# An antibody Fv against a bacterial HEPN domain protein

The starting design is an antibody Fv set against a largely helical surface of a bacterial HEPN domain-containing protein. All structures and changes in binding are computed, not measured.

Target: MSEELEIAKLWFQKAKNDLLNADNNLNAEKVPYDTVCFHCQQAAEKLLKAYLVGNKKPYPISHDLFLILEKILSLNNTAEKLRDALAILMPYAVEIRYPDDFFTPTEQDAKEARKAVNEILKWLENSMPEIFRAL

Starting design: VH: QVQLVQSGAEVKKPGASVKVSCKASGYSLTDALMNWMRQAPGQGLEWMGWILPAFNYSTYADKFQGRVTFTLDTSISTAYMELSRLRSDDTAVYYCARLPKSPENDEDYWGQGTLVTVSS VL: DVVMTQSPLSLPVTLGQPASISCRSSQSLLDSDGNNMLHWYLQKPGQSPQLLIYLASNRFSGVPDRFSGSGSGTDFTLKISRVEAEDVGVYYCMQVVKTPYTFGQGTKLEIK

Here is the predicted structure of the unmutated complex.
């Protein structure tokens, strides 16, 4: 296994932890939908960075999912299909629990965010299948 | 010591649903992909999809998309495959399986199979 | 989808003689780690498939050394150096390089 693929697996495992947090919170008696959405965005960021690392490319030091997407598009133009999923996640790049942030995610927003991560996973399954086999 | 034990044979009418269980022992369900395959009588093997428990994520072959759902109950170490809107050509033996990951990980385990017969 | 083509589909063999089964894929089965992502299974009558060879050339634990696998990329071969009565069944190759995972059509080995 290449060193880059090993590092990409570590990013996948960090994304796994974010999704575990999101999914556990979705099953709670009182669901903190803002926390769910935050972890969905964090998972997406880590999954996209895993792709870049696995392809021997640097990733930007940024939470801007579109900046990361542009780097991926230079390698694989099929990533354009992810643009809508990343747009759903972009608002959650900053923790939205501060009082002066009047945006409060709903249950529907959290479900859409979780689904957006699954779109990214589906793309990665097709684009980087070896990492899924190793999980 | 690892075993995958599936639920018993089922007879269903067209339009019904079936839910096949696959109980794992000797390992944790969350440690690996769980694959589902089927085999119509006298025919070859066909992959239906897998569930990746760690990501709560499933992928399905296109022909089953919209009709099949994979789920887990980790408290009883059991995976499930549910196939809806059954047709006569869904008559098959259904298998759960764990496949090898790498040269160093040669774990391969198949359930005993569950015959689902769809007849009017 | 990766199409897997086996030949022959029917393989009558005299006990003690060698047998060879071919599997071709429509795409390379080589992954980025250099592994050929192909498995060989034997399904004996009335049983679940049993793994023989994984990742093209690795013999699974407990499989007799008369079974061997070779090949790379798109062309793969399973060989049995001396066929025994217990080898009767249907042999499948399976690619696991990308979803949907796909099987060859099967090769029915029988003693003539």
């Amino acid at each position: 296994m290449s060193e880059e693929l090993e590092i990409a697996k570590l990013w996948f495992q960090k994304a796994k932890n974010d999704l575990l947090n999101a999914d556990n919170n979705l099953n709670a008696e009182k669901v903190p939908y803002d926390t769910v959405c935050f972890h969905c965005q964090q998972a997406a960021e880590k999954l996209l960075k895993a792709y870049l690392v696995g392809n021997k490319k640097p990733y930007p030091i940024s939470h801007d999912l579109f900046l990361i997407l542009e780097k991926i598009l230079s390698l694989n133009n099929t990533a354009e299909k992810l643009r809508d999923a990343l747009a759903i996640l972009m608002p959650y790049a900053v923790e939205i629990r501060y009082p002066d942030d009047f945006f409060t995610p709903t249950e529907q927003d959290a479900k859409e965010a979780r689904k957006a991560v699954n779109e990214i996973l589906k793309w990665l399954e097709n684009s980087m299948p070896e990492i899924f086999r190793a999980l | 010591q690892v075993q995958l034990v599936q639920s018993g044979a089922e007879v269903k009418k067209p339009g019904a649903s079936v839910k096949v269980s696959c109980k794992a022992s000797g390992y944790s369900l969350t440690d690996a992909l769980m694959n589902w395959m089927r085999q119509a009588p006298g025919q070859g093997l066909e992959w239906m999809g897998w569930i990746l428990p760690a990501f709560n994520y499933s992928t399905y072959a296109d022909k089953f998309q919209g009709r099949v759902t994979f789920t887990l109950d980790t408290s009883i170490s059991t995976a499930y495959m549910e196939l809806s809107r059954l047709r006569s050509d869904d008559t098959a033996v259904y298998y759960c399986a764990r496949l090898p990951k790498s040269p160093e990980n040669d774990e391969d385990y198949w359930g005993q199979g569950t015959l689902v017969t769809v007849s009017s | 989808d990766v199409v897997m083509t086996q030949s022959p589909l029917s393989l009558p063999v005299t006990l003690g003689q060698p047998a060879s089964i071919s599997c071709r894929s429509s795409q390379s089965l080589l992954d980025s780690d250099g592994n050929n992502m192909l498995h060989w299974y034997l399904q004996k009558p009335g049983q679940s498939p049993q793994l023989l060879i994984y990742l093209a050339s690795n013999r699974f634990s407990g499989v007799p050394d008369r079974f061997s696998g070779s090949g790379s990329g798109t062309d793969f071969t399973l060989k049995i150096s001396r066929v025994e009565a217990e080898d009767v069944g249907v042999y499948y190759c399976m690619q696991v390089v990308k979803t949907p995972y796909t099987f060859g059509q099967g090769t029915k080995l029988e003693i003539k």

Numbering is sequential along each chain; binder residues carry VH or VL, and unprefixed residues belong to the target. In CDR-H2, VH Phe55 nestles among Phe12, Ala15, Lys16, Leu19, Leu121 and Leu135, while VH Tyr57 and VH Thr59 hydrogen-bond to Glu125. CDR-L3 holds Arg133 through backbone hydrogen bonds, and CDR-L1 reaches Ser2, Glu130 and Arg133. Each step mutates the best design so far, called the reference.

1. VL Tyr101Trp enlarges a CDR-L3 ring that only grazes Arg133. Predicted binding is severely impaired, and the mutation is dropped. No reliable bound arrangement emerges; perhaps the indole crowds neighbouring loops.

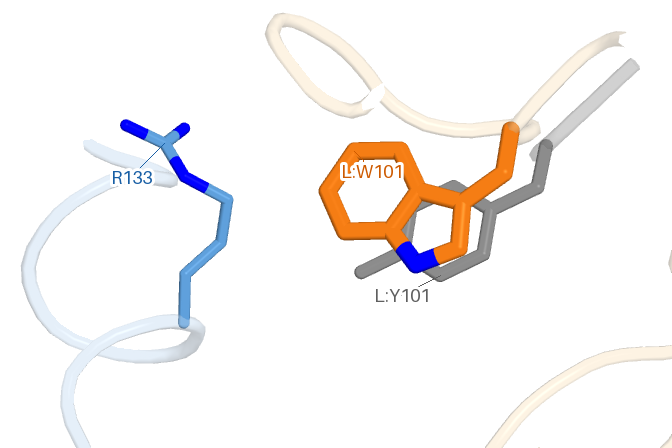
VL Tyr101Trp near Arg133, with the old side chain gray, the new one orange and the target blue. Here and below, any dashes link polar atoms that lie close in one sampled model; the text follows the consensus of the predictions, so the two can differ.

2. VL Val96Ile + VL Val97Leu + VL Thr99Ser alters two valines whose backbones bond to Arg133 and a threonine bonded to Glu125. Computed affinity falls relative to the reference, which stays. All these bonds disappear, although VH Lys101 now meets Arg133. Even conservative mutations may shift a loop's backbone.

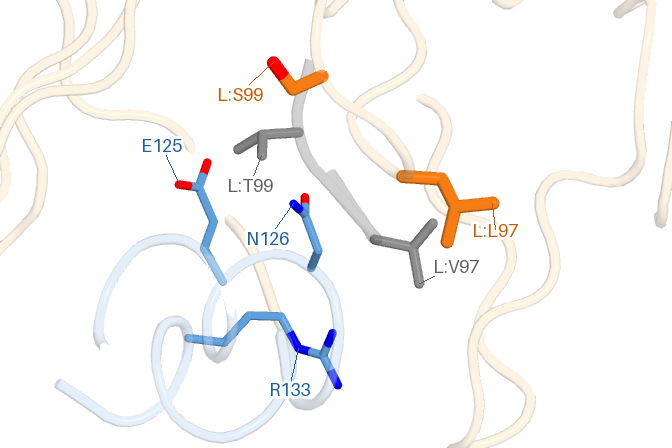
VL Val97Leu + VL Thr99Ser with Glu125, Asn126 and Arg133.

3. VH Tyr57Glu + VH Lys101Val + VL Ser32Arg replaces the ring lying on Leu121 and Lys122, a lysine skirting Arg133, and a serine bonded to Glu130. This binder is predicted to fall far short of the reference and is discarded. Its placement is uncertain. Putting a carboxylate beside Glu125 is one plausible cause.

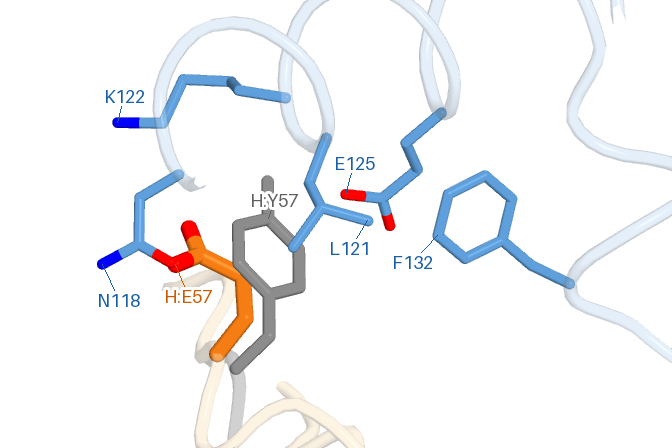
VH Tyr57Glu among Leu121, Lys122, Glu125 and Phe132.

4. VH Asn105Ser shortens a CDR-H3 residue with no lasting target contact. Against the target, this form is modelled on a par with the reference, which is retained. Serine makes no lasting contact either, which probably explains the indifference.

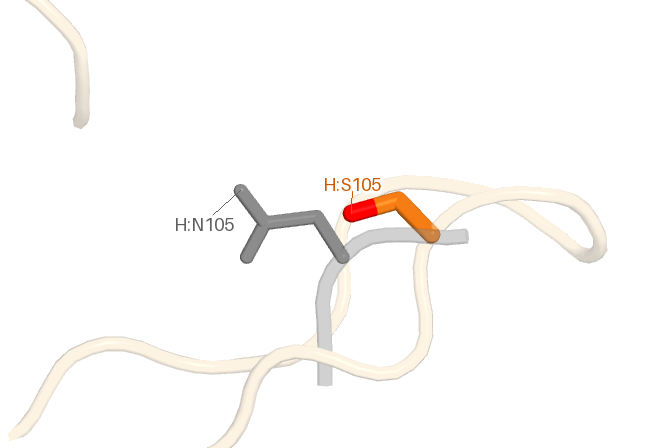
VH Asn105Ser, with no target residue close enough to draw.

5. VH Phe55Leu + VH Tyr57Phe removes the ring beside Phe12 and the hydroxyl of the tyrosine bonded to Glu125 and the Lys122 backbone. Predicted binding is impaired, and the pair is dropped. Leucine no longer reaches Ala15, Leu19 or Leu135. Phenylalanine still packs but loses the hydrogen bonds, and VH Thr59 releases Glu125. Either mutation could be responsible.

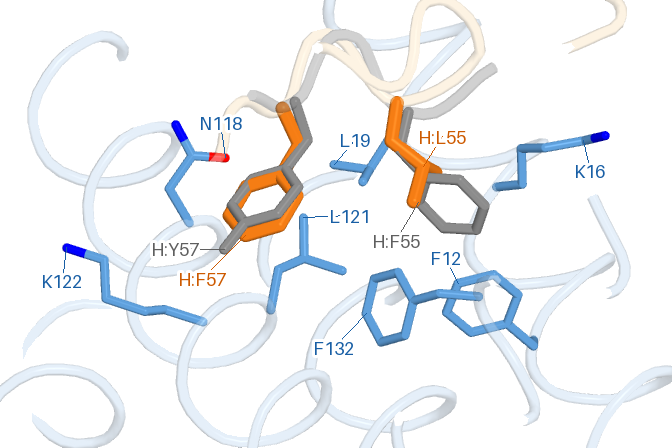
VH Phe55Leu + VH Tyr57Phe with Phe12, Lys16, Leu19, Leu121 and Lys122.

6. VH Asp31Phe + VH Phe55Trp + VL Asp33Ile changes an aspartate brushing Leu135, the ring beside Phe12, and an aspartate bonded to the Ser2 backbone. Expected affinity drops sharply, so the reference stands. The complex cannot be modelled with confidence; an oversized ring or the loss of polar groups may contribute.

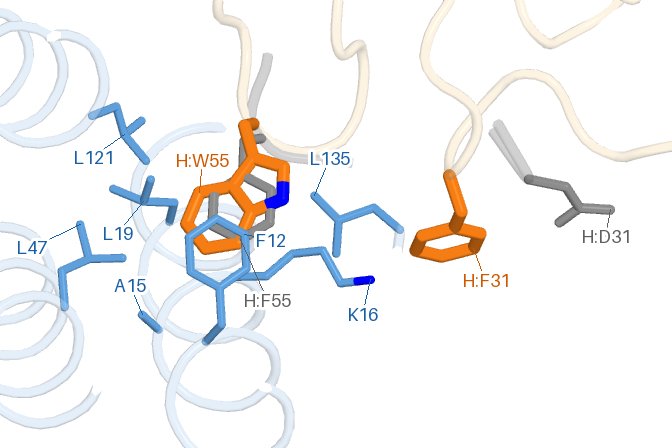
VH Phe55Trp + VH Asp31Phe with Phe12, Lys16, Leu19 and Leu135.

7. VH Pro53Ala replaces a CDR-H2 proline that has no stable contact with the target. This binder is predicted to outperform the reference and takes its place. Alanine also stays clear of the target, but VH Asp31 gains a salt bridge to Lys16. Removing proline's constraint may let adjacent loops settle differently.

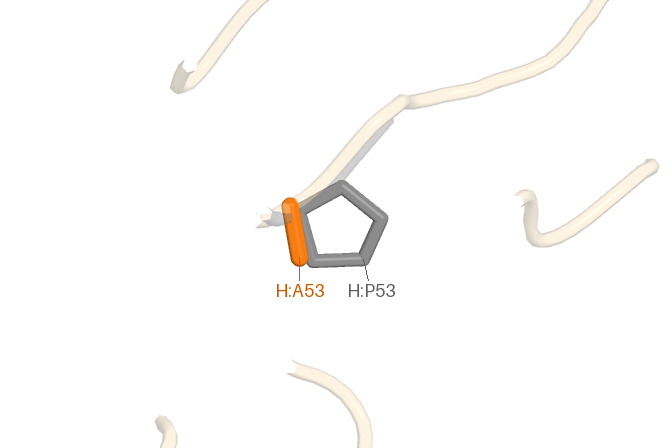
VH Pro53Ala, with no target residue within drawing range.

8. VH Tyr57Asn exchanges the ring spanning Asn118, Leu121, Lys122 and Phe132 for a small amide. Against the target, this form is computed to perform far worse than the reference and is rejected. It finds no dependable position. Asparagine can hydrogen-bond, but probably lacks the reach and surface needed here.

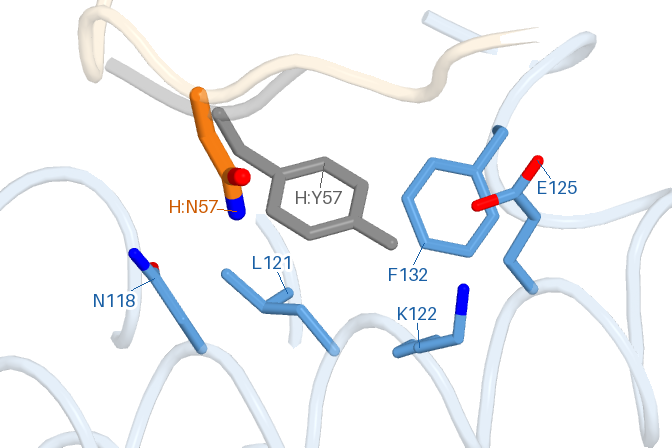
VH Tyr57Asn, laid onto the earlier design's pose, with Leu121, Lys122, Glu125 and Phe132.

9. VH Thr59His + VL Ser32His + VL Val97Ser changes a partner of Glu125, a serine now only skimming Glu130, and a backbone partner of Arg133. Modelled binding is greatly impaired, and none is kept. Without a trustworthy complex the cause is unclear, though histidine may fit poorly beside Glu125.

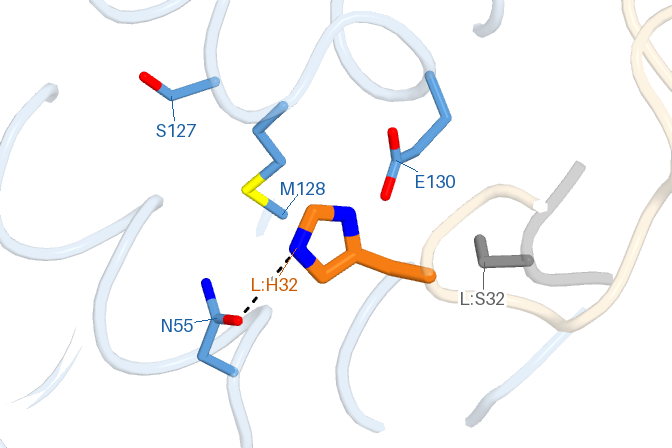
VL Ser32His near Ser127, Met128 and Glu130.

10. VH Lys101Tyr + VH Asn105Ser + VL Val97Phe replaces a lysine now bonded to the Leu135 backbone, the noncontacting asparagine, and a backbone partner of Arg133. Predicted affinity rises, and all three enter the reference. VH Tyr101 trades the Leu135 bond for packing against Arg133, VL Phe97 keeps its backbone bond, and VH Leu52 leaves Phe132. Aromatic rings pair well with arginine, a possible reason for the gain, though the tyrosine is not tested alone.

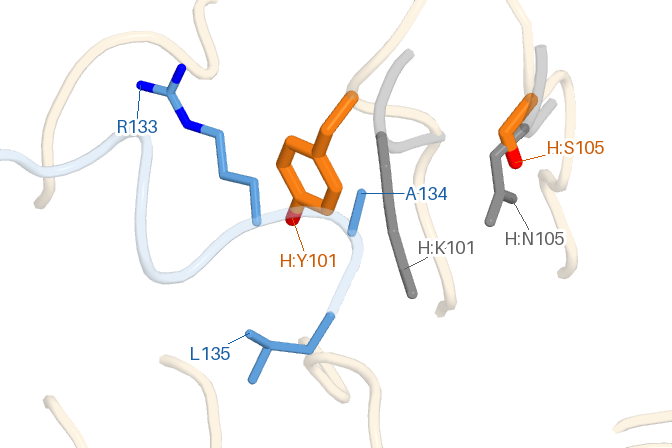
VH Lys101Tyr + VH Asn105Ser with Arg133, Ala134 and Leu135.

11. VH Asn56Tyr enlarges a CDR-H2 residue lightly touching Asp23 and Arg114. This binder is expected to underperform the reference by a wide margin and is set aside. Tyrosine touches the same residues just as lightly, while VH Phe55 gains Leu47 and VL Thr99 loses packing against Glu125. These small shifts do not explain so large a loss.

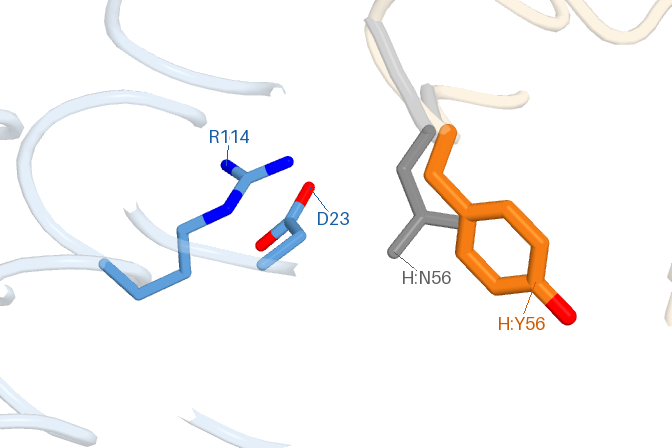
VH Asn56Tyr beside Asp23 and Arg114.

12. VH Leu52Ile + VH Thr59Tyr + VL Asp33Trp alters contacts with Phe12, Glu125 and the target's N-terminus, respectively. Against the target, this form is predicted to fare far worse than the reference, which remains. No convincing docked structure results. Large rings may be unable to replace the short hydrogen-bonding side chains.

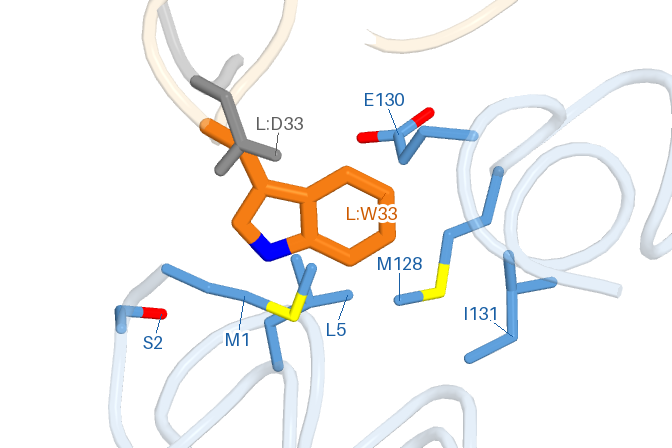
VL Asp33Trp with Met1, Ser2, Leu5 and Glu130.

13. VH Ala32Asp + VH Phe55Tyr adds charge at a noncontacting CDR-H1 position and a hydroxyl to the ring lying against Phe12, Lys16, Leu19 and Leu121. Computed binding is improved, making this the reference. VH Tyr55 gives up Leu121 but bonds to the backbones of Phe12 and Gln13, and VH Asn56 gains bonds to Asp23 and Arg114. VH Asp32 merely brushes Ala134, so the hydroxyl is a plausible, though unisolated, contributor.

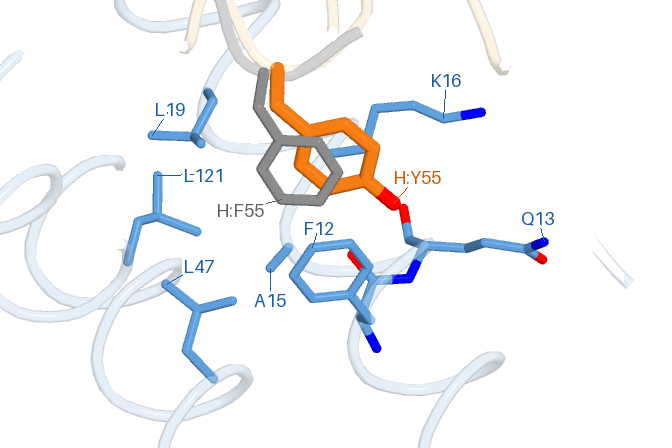
VH Phe55Tyr among Phe12, Gln13, Lys16 and Leu19.

14. VH Tyr57Phe removes only the hydroxyl from the residue bonded to Glu125 and the Lys122 backbone. Predicted affinity decreases, and tyrosine stays. The ring still packs, but its bonds vanish, as do those from VH Thr59 to Lys122 and Glu125. The hydroxyl appears to organize a shared polar network, consistent with step 5.

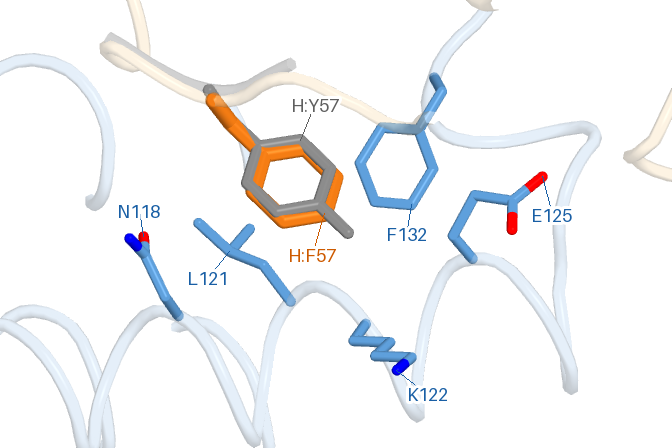
VH Tyr57Phe with Leu121, Lys122, Glu125 and Phe132.

15. VH Tyr55Phe + VL Phe97Leu changes the tyrosine bonded to Phe12 and Gln13 and a backbone partner of Arg133. This binder is modelled to trail the reference badly and is not kept. Phenylalanine regains Ala15 and Leu121 but loses the hydroxyl's bonds, and leucine scarcely reaches Arg133. The VH Asp31 salt bridge and some VH Asn56 contacts also go, suggesting a wider disturbance.

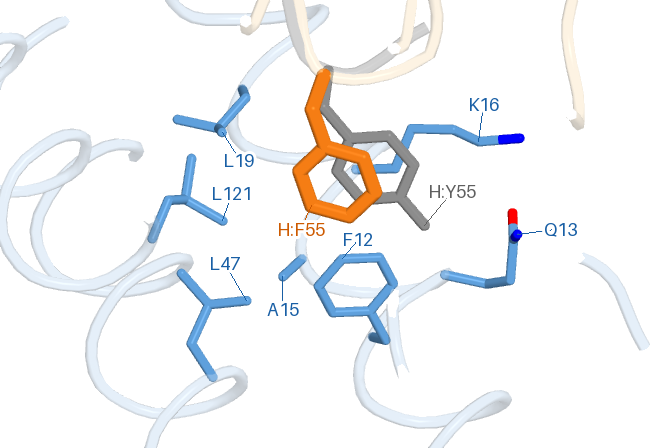
VH Tyr55Phe with Phe12, Gln13, Ala15 and Leu121.

16. VL Phe97Leu alone changes that backbone partner of Arg133. Against the target, this form is predicted to match the reference, which keeps phenylalanine. The backbone bond survives, so the ring seems dispensable. The loss in step 15 therefore probably stems from VH Tyr55Phe, alone or in combination.

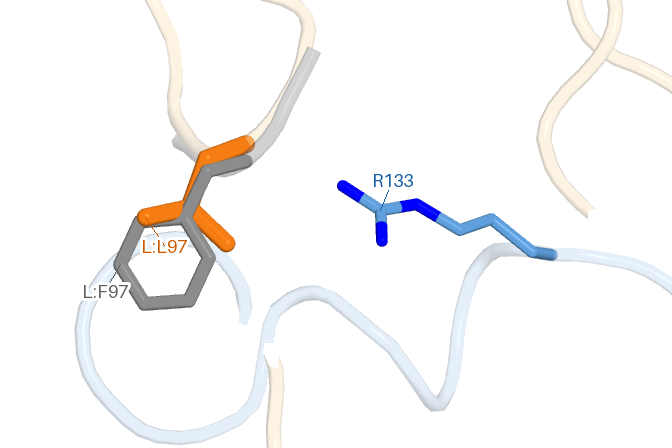
VL Phe97Leu beside Arg133.

17. VH Ala54Tyr + VH Tyr55Phe + VL Asp33Tyr changes an alanine against Lys16, the tyrosine bonded to Phe12 and Gln13, and the aspartate at Met1 and Ser2. Predicted binding is heavily impaired, and the reference holds. VH Tyr54 still meets Lys16, VH Phe55 retains only Lys16 and Leu19, and VL Tyr33 moves to Leu5 and Lys9. VH Asn56 also releases Asp23. The missing hydroxyl likely contributes, and added bulk may displace the loops.

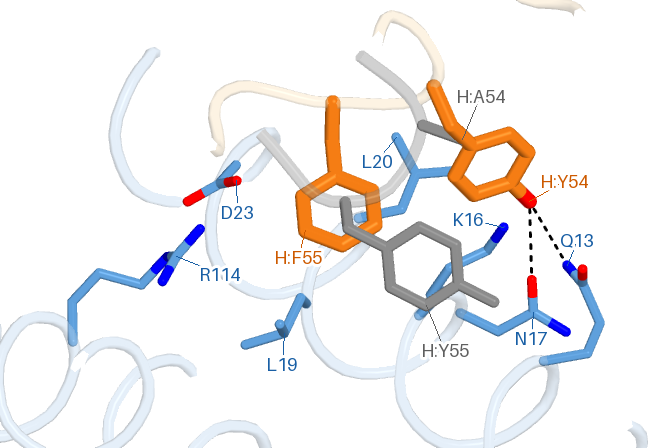
VH Tyr55Phe + VH Ala54Tyr with Gln13, Lys16, Leu19, Asp23 and Arg114.

The best design comes from step 13 and carries VH Ala32Asp + VH Pro53Ala + VH Phe55Tyr + VH Lys101Tyr + VH Asn105Ser + VL Val97Phe. It is predicted to bind far better than the start, with a confidently modelled interface.

Final design: VH: QVQLVQSGAEVKKPGASVKVSCKASGYSLTDDLMNWMRQAPGQGLEWMGWILAAYNYSTYADKFQGRVTFTLDTSISTAYMELSRLRSDDTAVYYCARLPYSPESDEDYWGQGTLVTVSS VL: DVVMTQSPLSLPVTLGQPASISCRSSQSLLDSDGNNMLHWYLQKPGQSPQLLIYLASNRFSGVPDRFSGSGSGTDFTLKISRVEAEDVGVYYCMQVFKTPYTFGQGTKLEIK

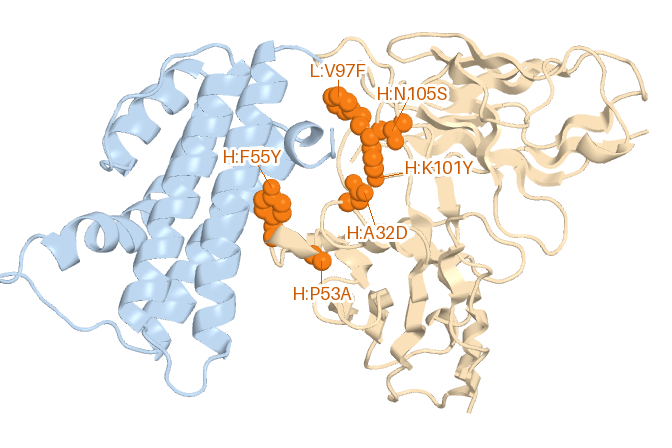
The final complex, with the target pale blue, the binder pale orange and side chains that differ from the start as orange spheres.

The predictions favor an interface built on CDR-H2 tyrosines that both pack and hydrogen-bond: VH Tyr55 at Phe12 and Gln13, and VH Tyr57 at Lys122 and Glu125. Around them, they favor short polar residues, with VH Asn56 facing Asp23, VH Thr59 and VL Thr99 facing Glu125, VH Asp31 facing Lys16, and VL Asp33 facing Ser2. Alanine is preferred to proline at VH position 53. In the best model, Arg133 is held by VH Tyr101 and the CDR-L3 backbone, where VL position 97 accepts phenylalanine or leucine.

The predictions disfavor stripping either CDR-H2 tyrosine hydroxyl, shrinking VH Tyr57, or enlarging VH Asn56 or VL Tyr101. Bulky replacements for VH Thr59 and VL Asp33 also look unfavorable, although they appear only alongside other mutations.